The starting design was a 92-residue minibinder, modelled against a stress protein (possibly one domain of it).

Target sequence: MRKTSKFFVSSVIATSMVAAPLSLTTFGQTAEAATTTGVDGSVSIDPVAIADKIEQAVKSSQNRDGFVKNAAYSAFYEAGQNYNVVVQNLSQDHDFSGLNNVVYYDSVEYDGITFGIWVFEDGTFVNNGDGGYINWTFVGSFDREEGSGTVDFHKRF

Starting binder: QDEDEDEDEDEEQDYQMMLDMMDHDLKVLAEHIVTDEESKRLIEEARELHRQAAENGDEAAFERLMELMAQIRRLNGLRPVGYMDPPNPKKR

Backbone model:
Amino acid sequence: MRKTSKFFVSSVIATSMVAAPLSLTTFGQTAEAATTTGVDGSVSIDPVAIADKIEQAVKSSQNRDGFVKNAAYSAFYEAGQNYNVVVQNLSQDHDFSGLNNVVYYDSVEYDGITFGIWVFEDGTFVNNGDGGYINWTFVGSFDREEGSGTVDFHKRF
Amino acid sequence: QDEDEDEDEDEEQDYQMMLDMMDHDLKVLAEHIVTDEESKRLIEEARELHRQAAENGDEAAFERLMELMAQIRRLNGLRPVGYMDPPNPKKR
């Protein structure tokens, strides 16, 4: 009888899929940028699928920091795990101008707050606002000093 | 107190996400990047460590997997990377 409770919980986590209902207006999303990595056809992104996963995070998350994590992880997973992701409370001062090859961007409301979600190849993102995990998170390949608002992303491969 | 239980659940979610990221990265390395026999052997070792961490919750295997992933990446001209902020430490 193996009682590793951690693995019981893992089966529940697989249900945290996300869909974003309103932000299908992501004009200029280009599959061409998504196909440059040299991995198989799964490197192409599906912005509708990403939006759907983000919406599921909106509906299933119990609090703001849970939402921010769920949205970031779901977008990362749906983008084939080949791109970096940032989720940022748009009311906080931030700078996304250093990001390269953004293949998906959308905004979504959670609990009356508007968040931006960037899926991109590499570059620098700066959060100049509150660094709490209720306001932002990021997933991928990066260098960051602990607590810093500056994250230097690298190509996943 | 309801705080400690919530922190354990967050750490488990982060742990599972990192395992998923590493599993994906091992597939990409094996299928599209690695060509040398040493890296192929290291990938097979990493897959076993991943299985131990994922199936058994073996934290030592998880830590060795992280180190081995960095090694495979270095051998193949890739930058060593963090996958996400450190697993939810007890700090905020």

All structures and binding effects here were predicted by computation, and none was measured.

The binder laid its first helix along the target. Its Q13, D14 and M17 met a target helix around K69 and Y73, and its M21 rested on target F76, V139 and G140. Further along, binder D25 formed a salt bridge with target R156, while binder V28, I33 and L78 gathered around target F157. Binder R73, in the third helix, hydrogen-bonded to the backbone of target R156. The loop that followed ran past target G140 and S141, bringing binder D85 to target R144.

The first step, M21N/G82Y, was in summary a predicted setback, and the starting design stayed the current lead. Asparagine replaced the methionine lying on target F76, V139 and G140, and bulky tyrosine replaced a loop glycine that skimmed target G140, S141 and F142. The variant could not be placed reliably, and either lost nonpolar packing or a crowded loop could have been responsible.

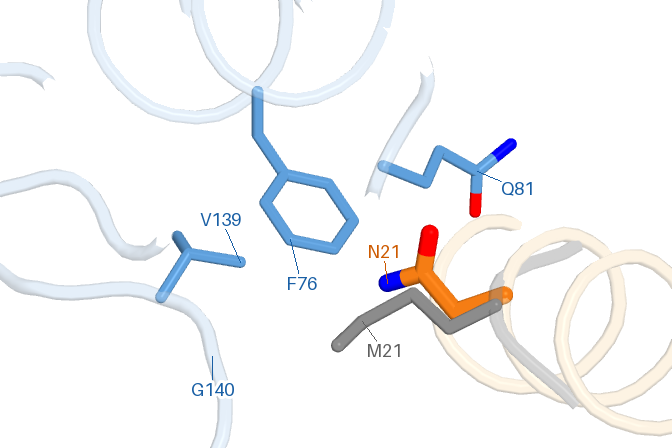
M21N is overlaid on the earlier pose near target F76, Q81, V139 and G140, with the old side chain gray, the new one orange and target residues blue. The close-ups each come from a single predicted structure, whose polar contacts are dashed; the text counts only contacts that most of the models share.

Against the target, the N88R form was predicted to perform better than the current lead, and it was carried forward. The loop asparagine had no consistent partner, whereas arginine lay against target Y133. Its long side chain and flat charged tip plausibly suited the aromatic ring. The binder also shifted, bringing its M17 onto target V139.

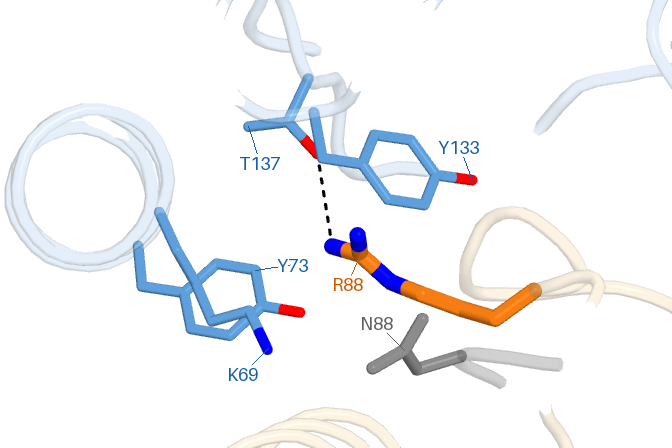
N88R is shown near target K69, Y73, Y133 and T137, with the old binder overlaid on the new pose.

With M17Q/P86F swapped in, the binder ended up far weaker in prediction, and both swaps were dropped. Binder M17 had nestled among target Y73, F76, Y77 and V139, while loop residue P86 only grazed target Y133. No dependable pose emerged. Polar glutamine may have suited the aromatic patch poorly, but its effect could not be separated from the proline swap.

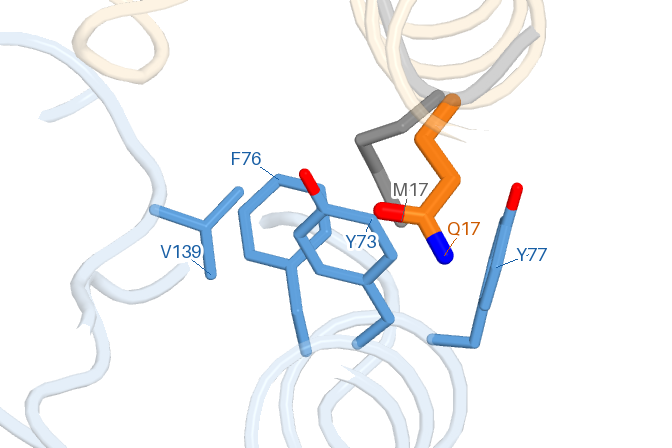
M17Q is overlaid on the earlier pose beside target Y73, F76, Y77 and V139.

The entry for D25Y was a large predicted regression from the current lead. This first-helix aspartate had paired with target R156 and leaned on target F157, and with tyrosine the binder found no convincing placement. Losing the negative charge was a likely cause, though added bulk may also have mattered. Aspartate stayed.

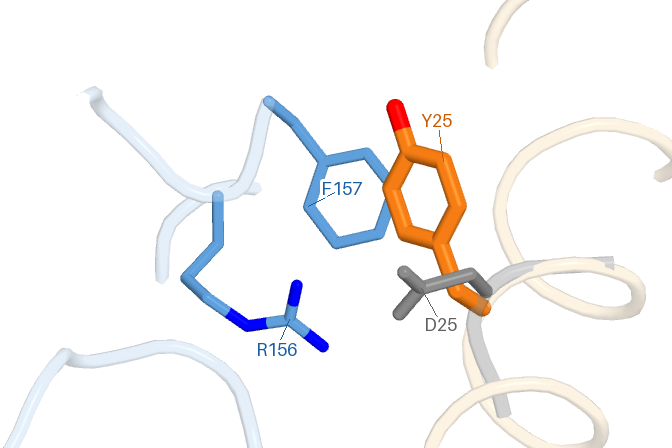
D25Y is overlaid on the earlier pose beside target R156 and F157.

D20S/P86L amounted to a large predicted setback and was discarded. Binder D20, in the first helix, had hydrogen-bonded to target Y77 and rested against it, but the shorter serine only brushed target Y77 and Q81. Leucine in the loop found no lasting partner. As the binder shifted, its Q13 lost target N70 and Y73 and its M17 lost target V139. A new backbone hydrogen bond from binder D85 to target F138 apparently did not compensate.

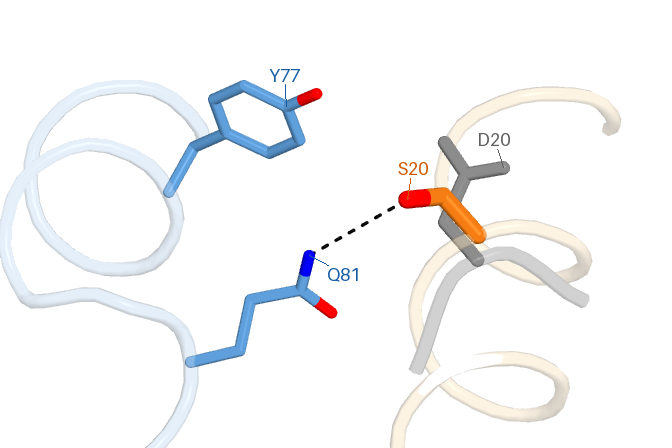
D20S is shown with target Y77 and Q81.

The M21Q form was predicted to perform worse against the target than the current lead, so methionine remained. It had been touching target F76 and R156, and glutamine kept only F76. The pose moved, and binder M17 came off target V139. Since the two side chains are similar in length, the result suggested a preference for nonpolar character here.

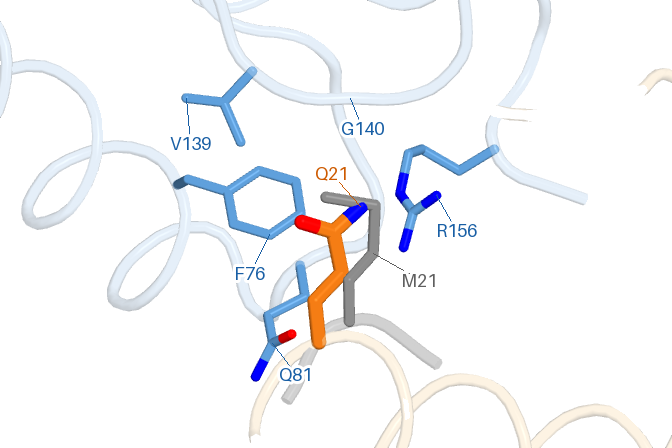
M21Q is shown with target F76, Q81, V139, G140 and R156.

Swapping in P86F alone gave a weaker predicted binder, which was set aside. Proline's faint contact with target Y133 disappeared, and phenylalanine made no stable replacement. In the altered pose, binder Q13 lost target N70 and Y73, and binder M17 lost target F76. Proline restricts the backbone, so its value may have lain in shaping the loop.

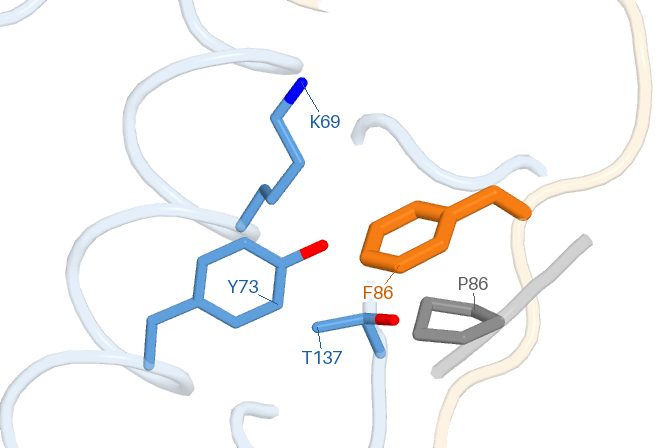
P86F is shown near target K69, Y73 and T137, with the old binder overlaid on the new pose.

M17F/V28Y registered as a large predicted regression from the current lead, and neither swap was kept. On the first helix, methionine had fitted among target Y73, F76, Y77 and V139, and valine had sat against target F157. With rings at both positions, the binder's placement became uncertain. Either larger side chain may have crowded the target's own rings.

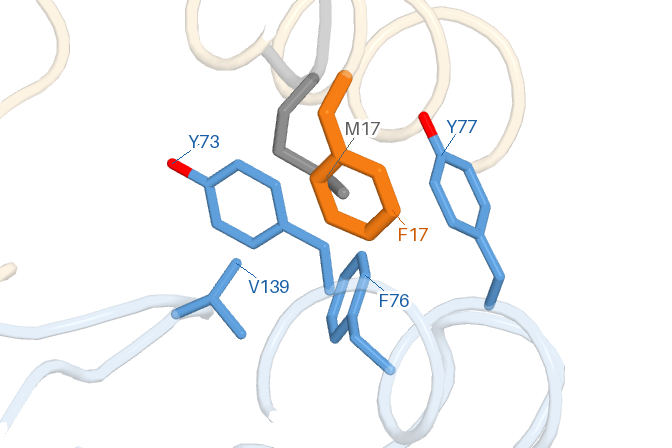
M17F is overlaid on the earlier pose beside target Y73, F76, Y77 and V139.

P80T/M84V amounted to a predicted improvement and became the current lead. In the loop, methionine had only skimmed target V139, G140 and F142, whereas the compact, branched valine settled on target Y73. Threonine lightly touched target D143, where proline had no regular contact. Valine's packing was a plausible explanation, but neither swap was tested alone.

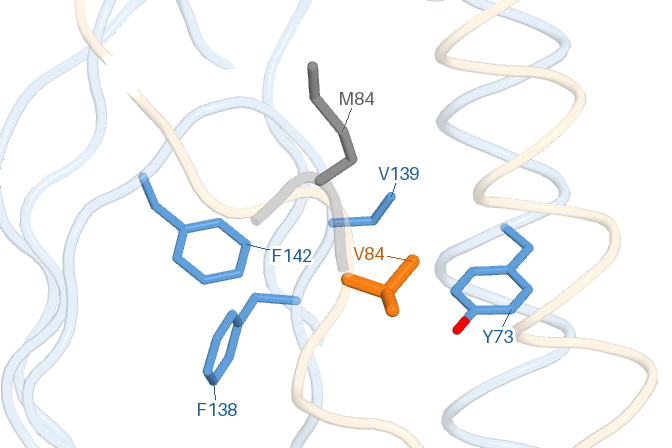
M84V is shown near target Y73, F138, V139 and F142, with the old binder overlaid on the new pose.

Against the target, the Y15F/P86F form was predicted to perform far worse than the current lead, and it was dropped. Neither ring at first-helix position 15 engaged the target consistently, and position 86 merely traded a glancing contact with target Y133 for one with target Y73. The contacts did not explain so large a loss, although the loop had again given up its proline.

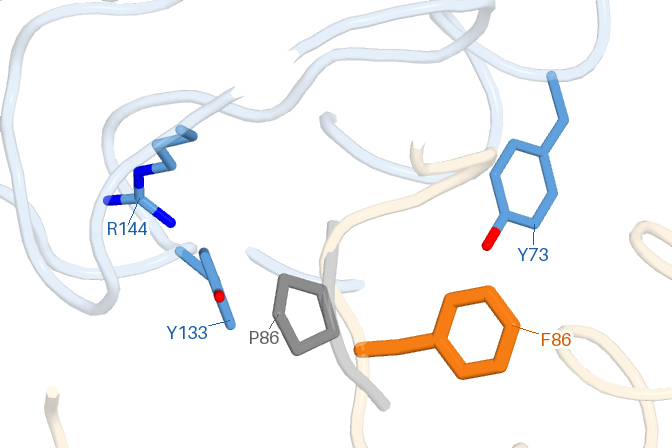
P86F is shown with target Y73, Y133 and R144.

With T80K/V81M swapped in, the binder ended up far weaker in prediction, and the current lead stood. Lysine brushed target H154 in place of D143. Valine had rested on target S141, but methionine only grazed target S141, F142 and R156. Binder R79 gained a hydrogen bond to target H154, while binder M21 lost target G140. This stretch of loop may have tolerated the extra length or charge poorly.

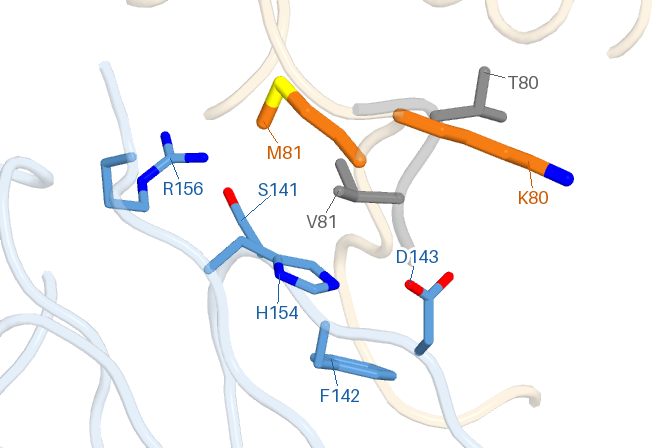
T80K and V81M are shown with target S141, F142, D143, H154 and R156.

The entry for V81G was a predicted improvement on the current lead, and it was adopted. Glycine gave up valine's packing on target S141 and only lightly touched target F142, D143 and H154. Binder M17 and D20 also lost hold of target Y77, so the contacts did not account for the gain. A smaller, more flexible residue may have let the loop lie with less strain.

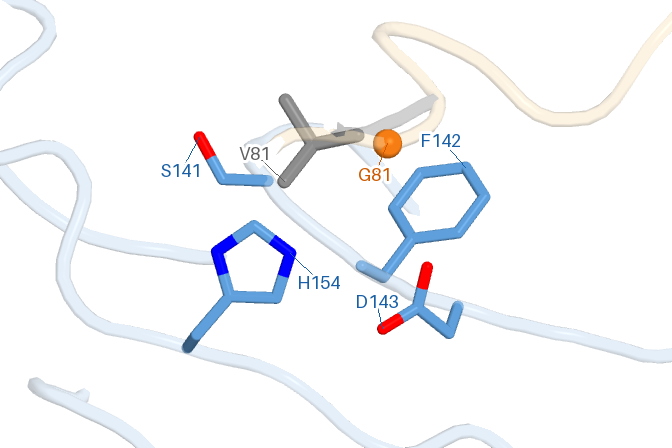
V81G is shown with target S141, F142, D143 and H154.

Q13M/H24T, both on the first helix, came out as a predicted setback and was discarded. Methionine lay against target K69, N70 and Y73 but lacked glutamine's hydrogen bond to N70. Threonine hydrogen-bonded to target Q81 but lost histidine's hydrogen bond to target N82 and its contact with target F157. Either swap could have outweighed the return of binder M17 and D20 to target Y77.

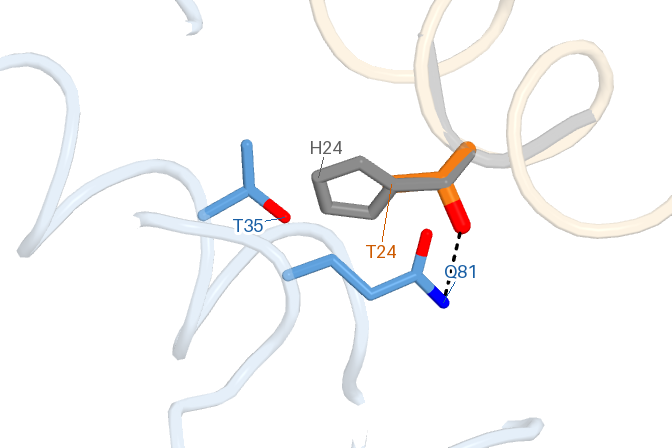
H24T is shown near target T35 and Q81, with the old binder overlaid on the new pose.

The E12L/L29F form was predicted to perform better against the target than the current lead, and both first-helix swaps were carried forward. Position 12 had no regular target partner before or after. At position 29, phenylalanine reached target F157, which leucine had not. Binder D10 also gained a salt bridge with target K69, and binder M17 and D20 regained target Y77. The meeting of two rings plausibly helped, though its share was not isolated.

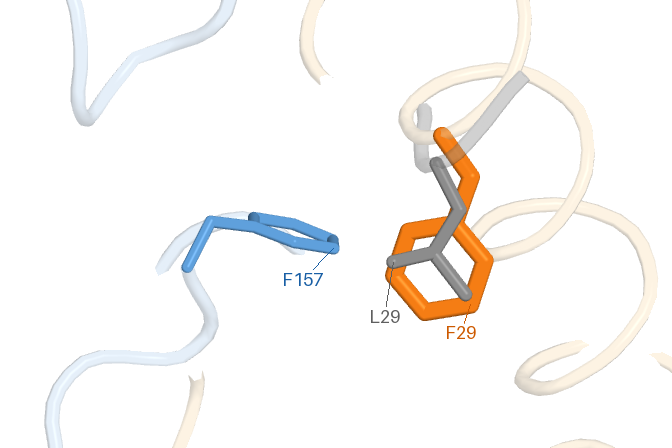
L29F is shown with target F157.

Swapping in I33V/R73E gave a far weaker predicted binder, which was set aside. On the first helix, the shorter valine lost isoleucine's contact with target F157. On the third, glutamate lost arginine's hydrogen bond to the backbone of target R156 and formed no salt bridge, despite its complementary charge. The binder shifted, and its F29 and L78 also left target F157. New contacts, including binder E59 on target F8, apparently could not replace that cluster.

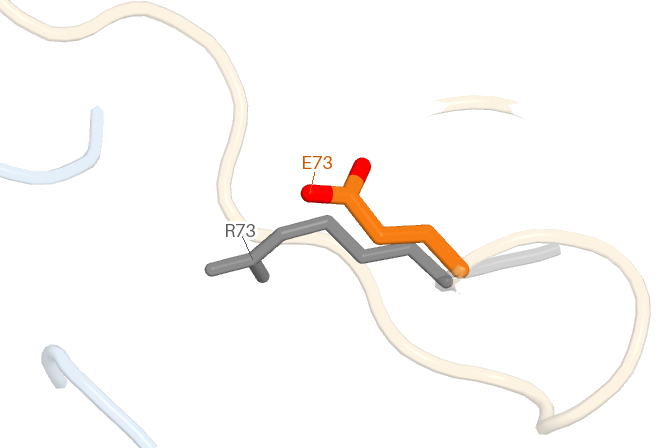
R73E is shown with the old binder overlaid on the new pose and no target residue near enough to be drawn.

D14E/D25G registered as a large predicted regression from the current lead and was dropped. Binder D14 had formed a salt bridge with target K69 and a hydrogen bond to target Y73, while binder D25 had paired with target R156. The variant had no trustworthy pose. Glutamate kept the charge but lengthened the reach, and glycine removed the other charge and may have loosened the first helix. The result echoed D25Y, although either swap could have contributed.

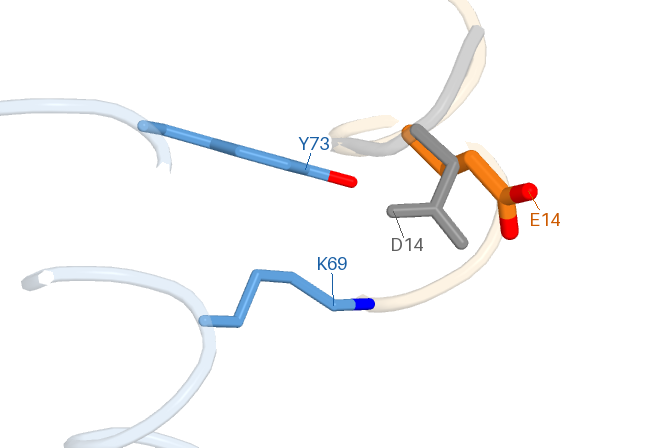
D14E is overlaid on the earlier pose beside target K69 and Y73.

The best design overall carried E12L/L29F/P80T/V81G/M84V/N88R. It was predicted to be far better than the starting design, and its interface was modelled with confidence.

Final binder: QDEDEDEDEDELQDYQMMLDMMDHDLKVFAEHIVTDEESKRLIEEARELHRQAAENGDEAAFERLMELMAQIRRLNGLRTGGYVDPPRPKKR

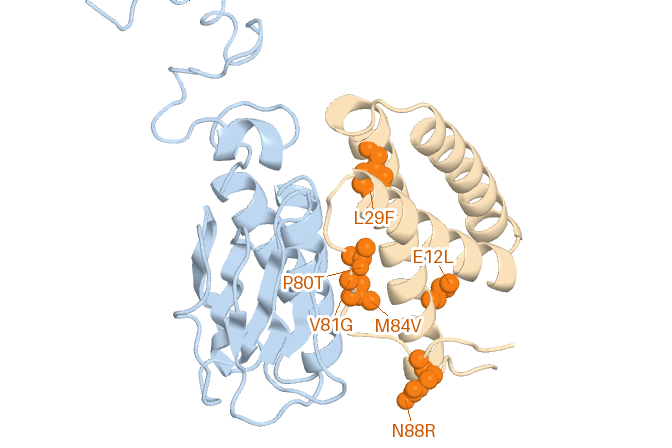
The whole final complex is shown with the target pale blue, the binder pale orange and side chains that differ from the start as orange spheres.

The predictions favored a helix with flexible, nonpolar methionines at binder positions 17 and 21, facing the patch of target Y73, F76, Y77 and V139. Polar contacts framed them: binder D10 and D14 with target K69, binder Q13 with target N70, binder D20 with target Y77 and binder H24 with target N82. Aspartate at binder position 25, opposite target R156, had the clearest support from a single swap. Target F157 was best surrounded by the nonpolar binder residues V28, F29, I33 and L78, with binder R73 bonded to the neighbouring target backbone.

In the binder's loop, the predictions favored glycine at 81, proline at 86 and arginine at 88, along with T80 and V84 as a pair. Binder G82, Y83 and D85 made backbone hydrogen bonds to target F142, G140 and F138, and D85 also paired with target R144. Single swaps argued against a polar side chain at binder position 21, replacing the aspartate at 25 and giving up the proline at 86. Paired swaps argued, less conclusively, against glutamine at 17, large rings at 17, 28 or 82, long side chains at 80 and 81, and trimming I33 while reversing the charge of R73.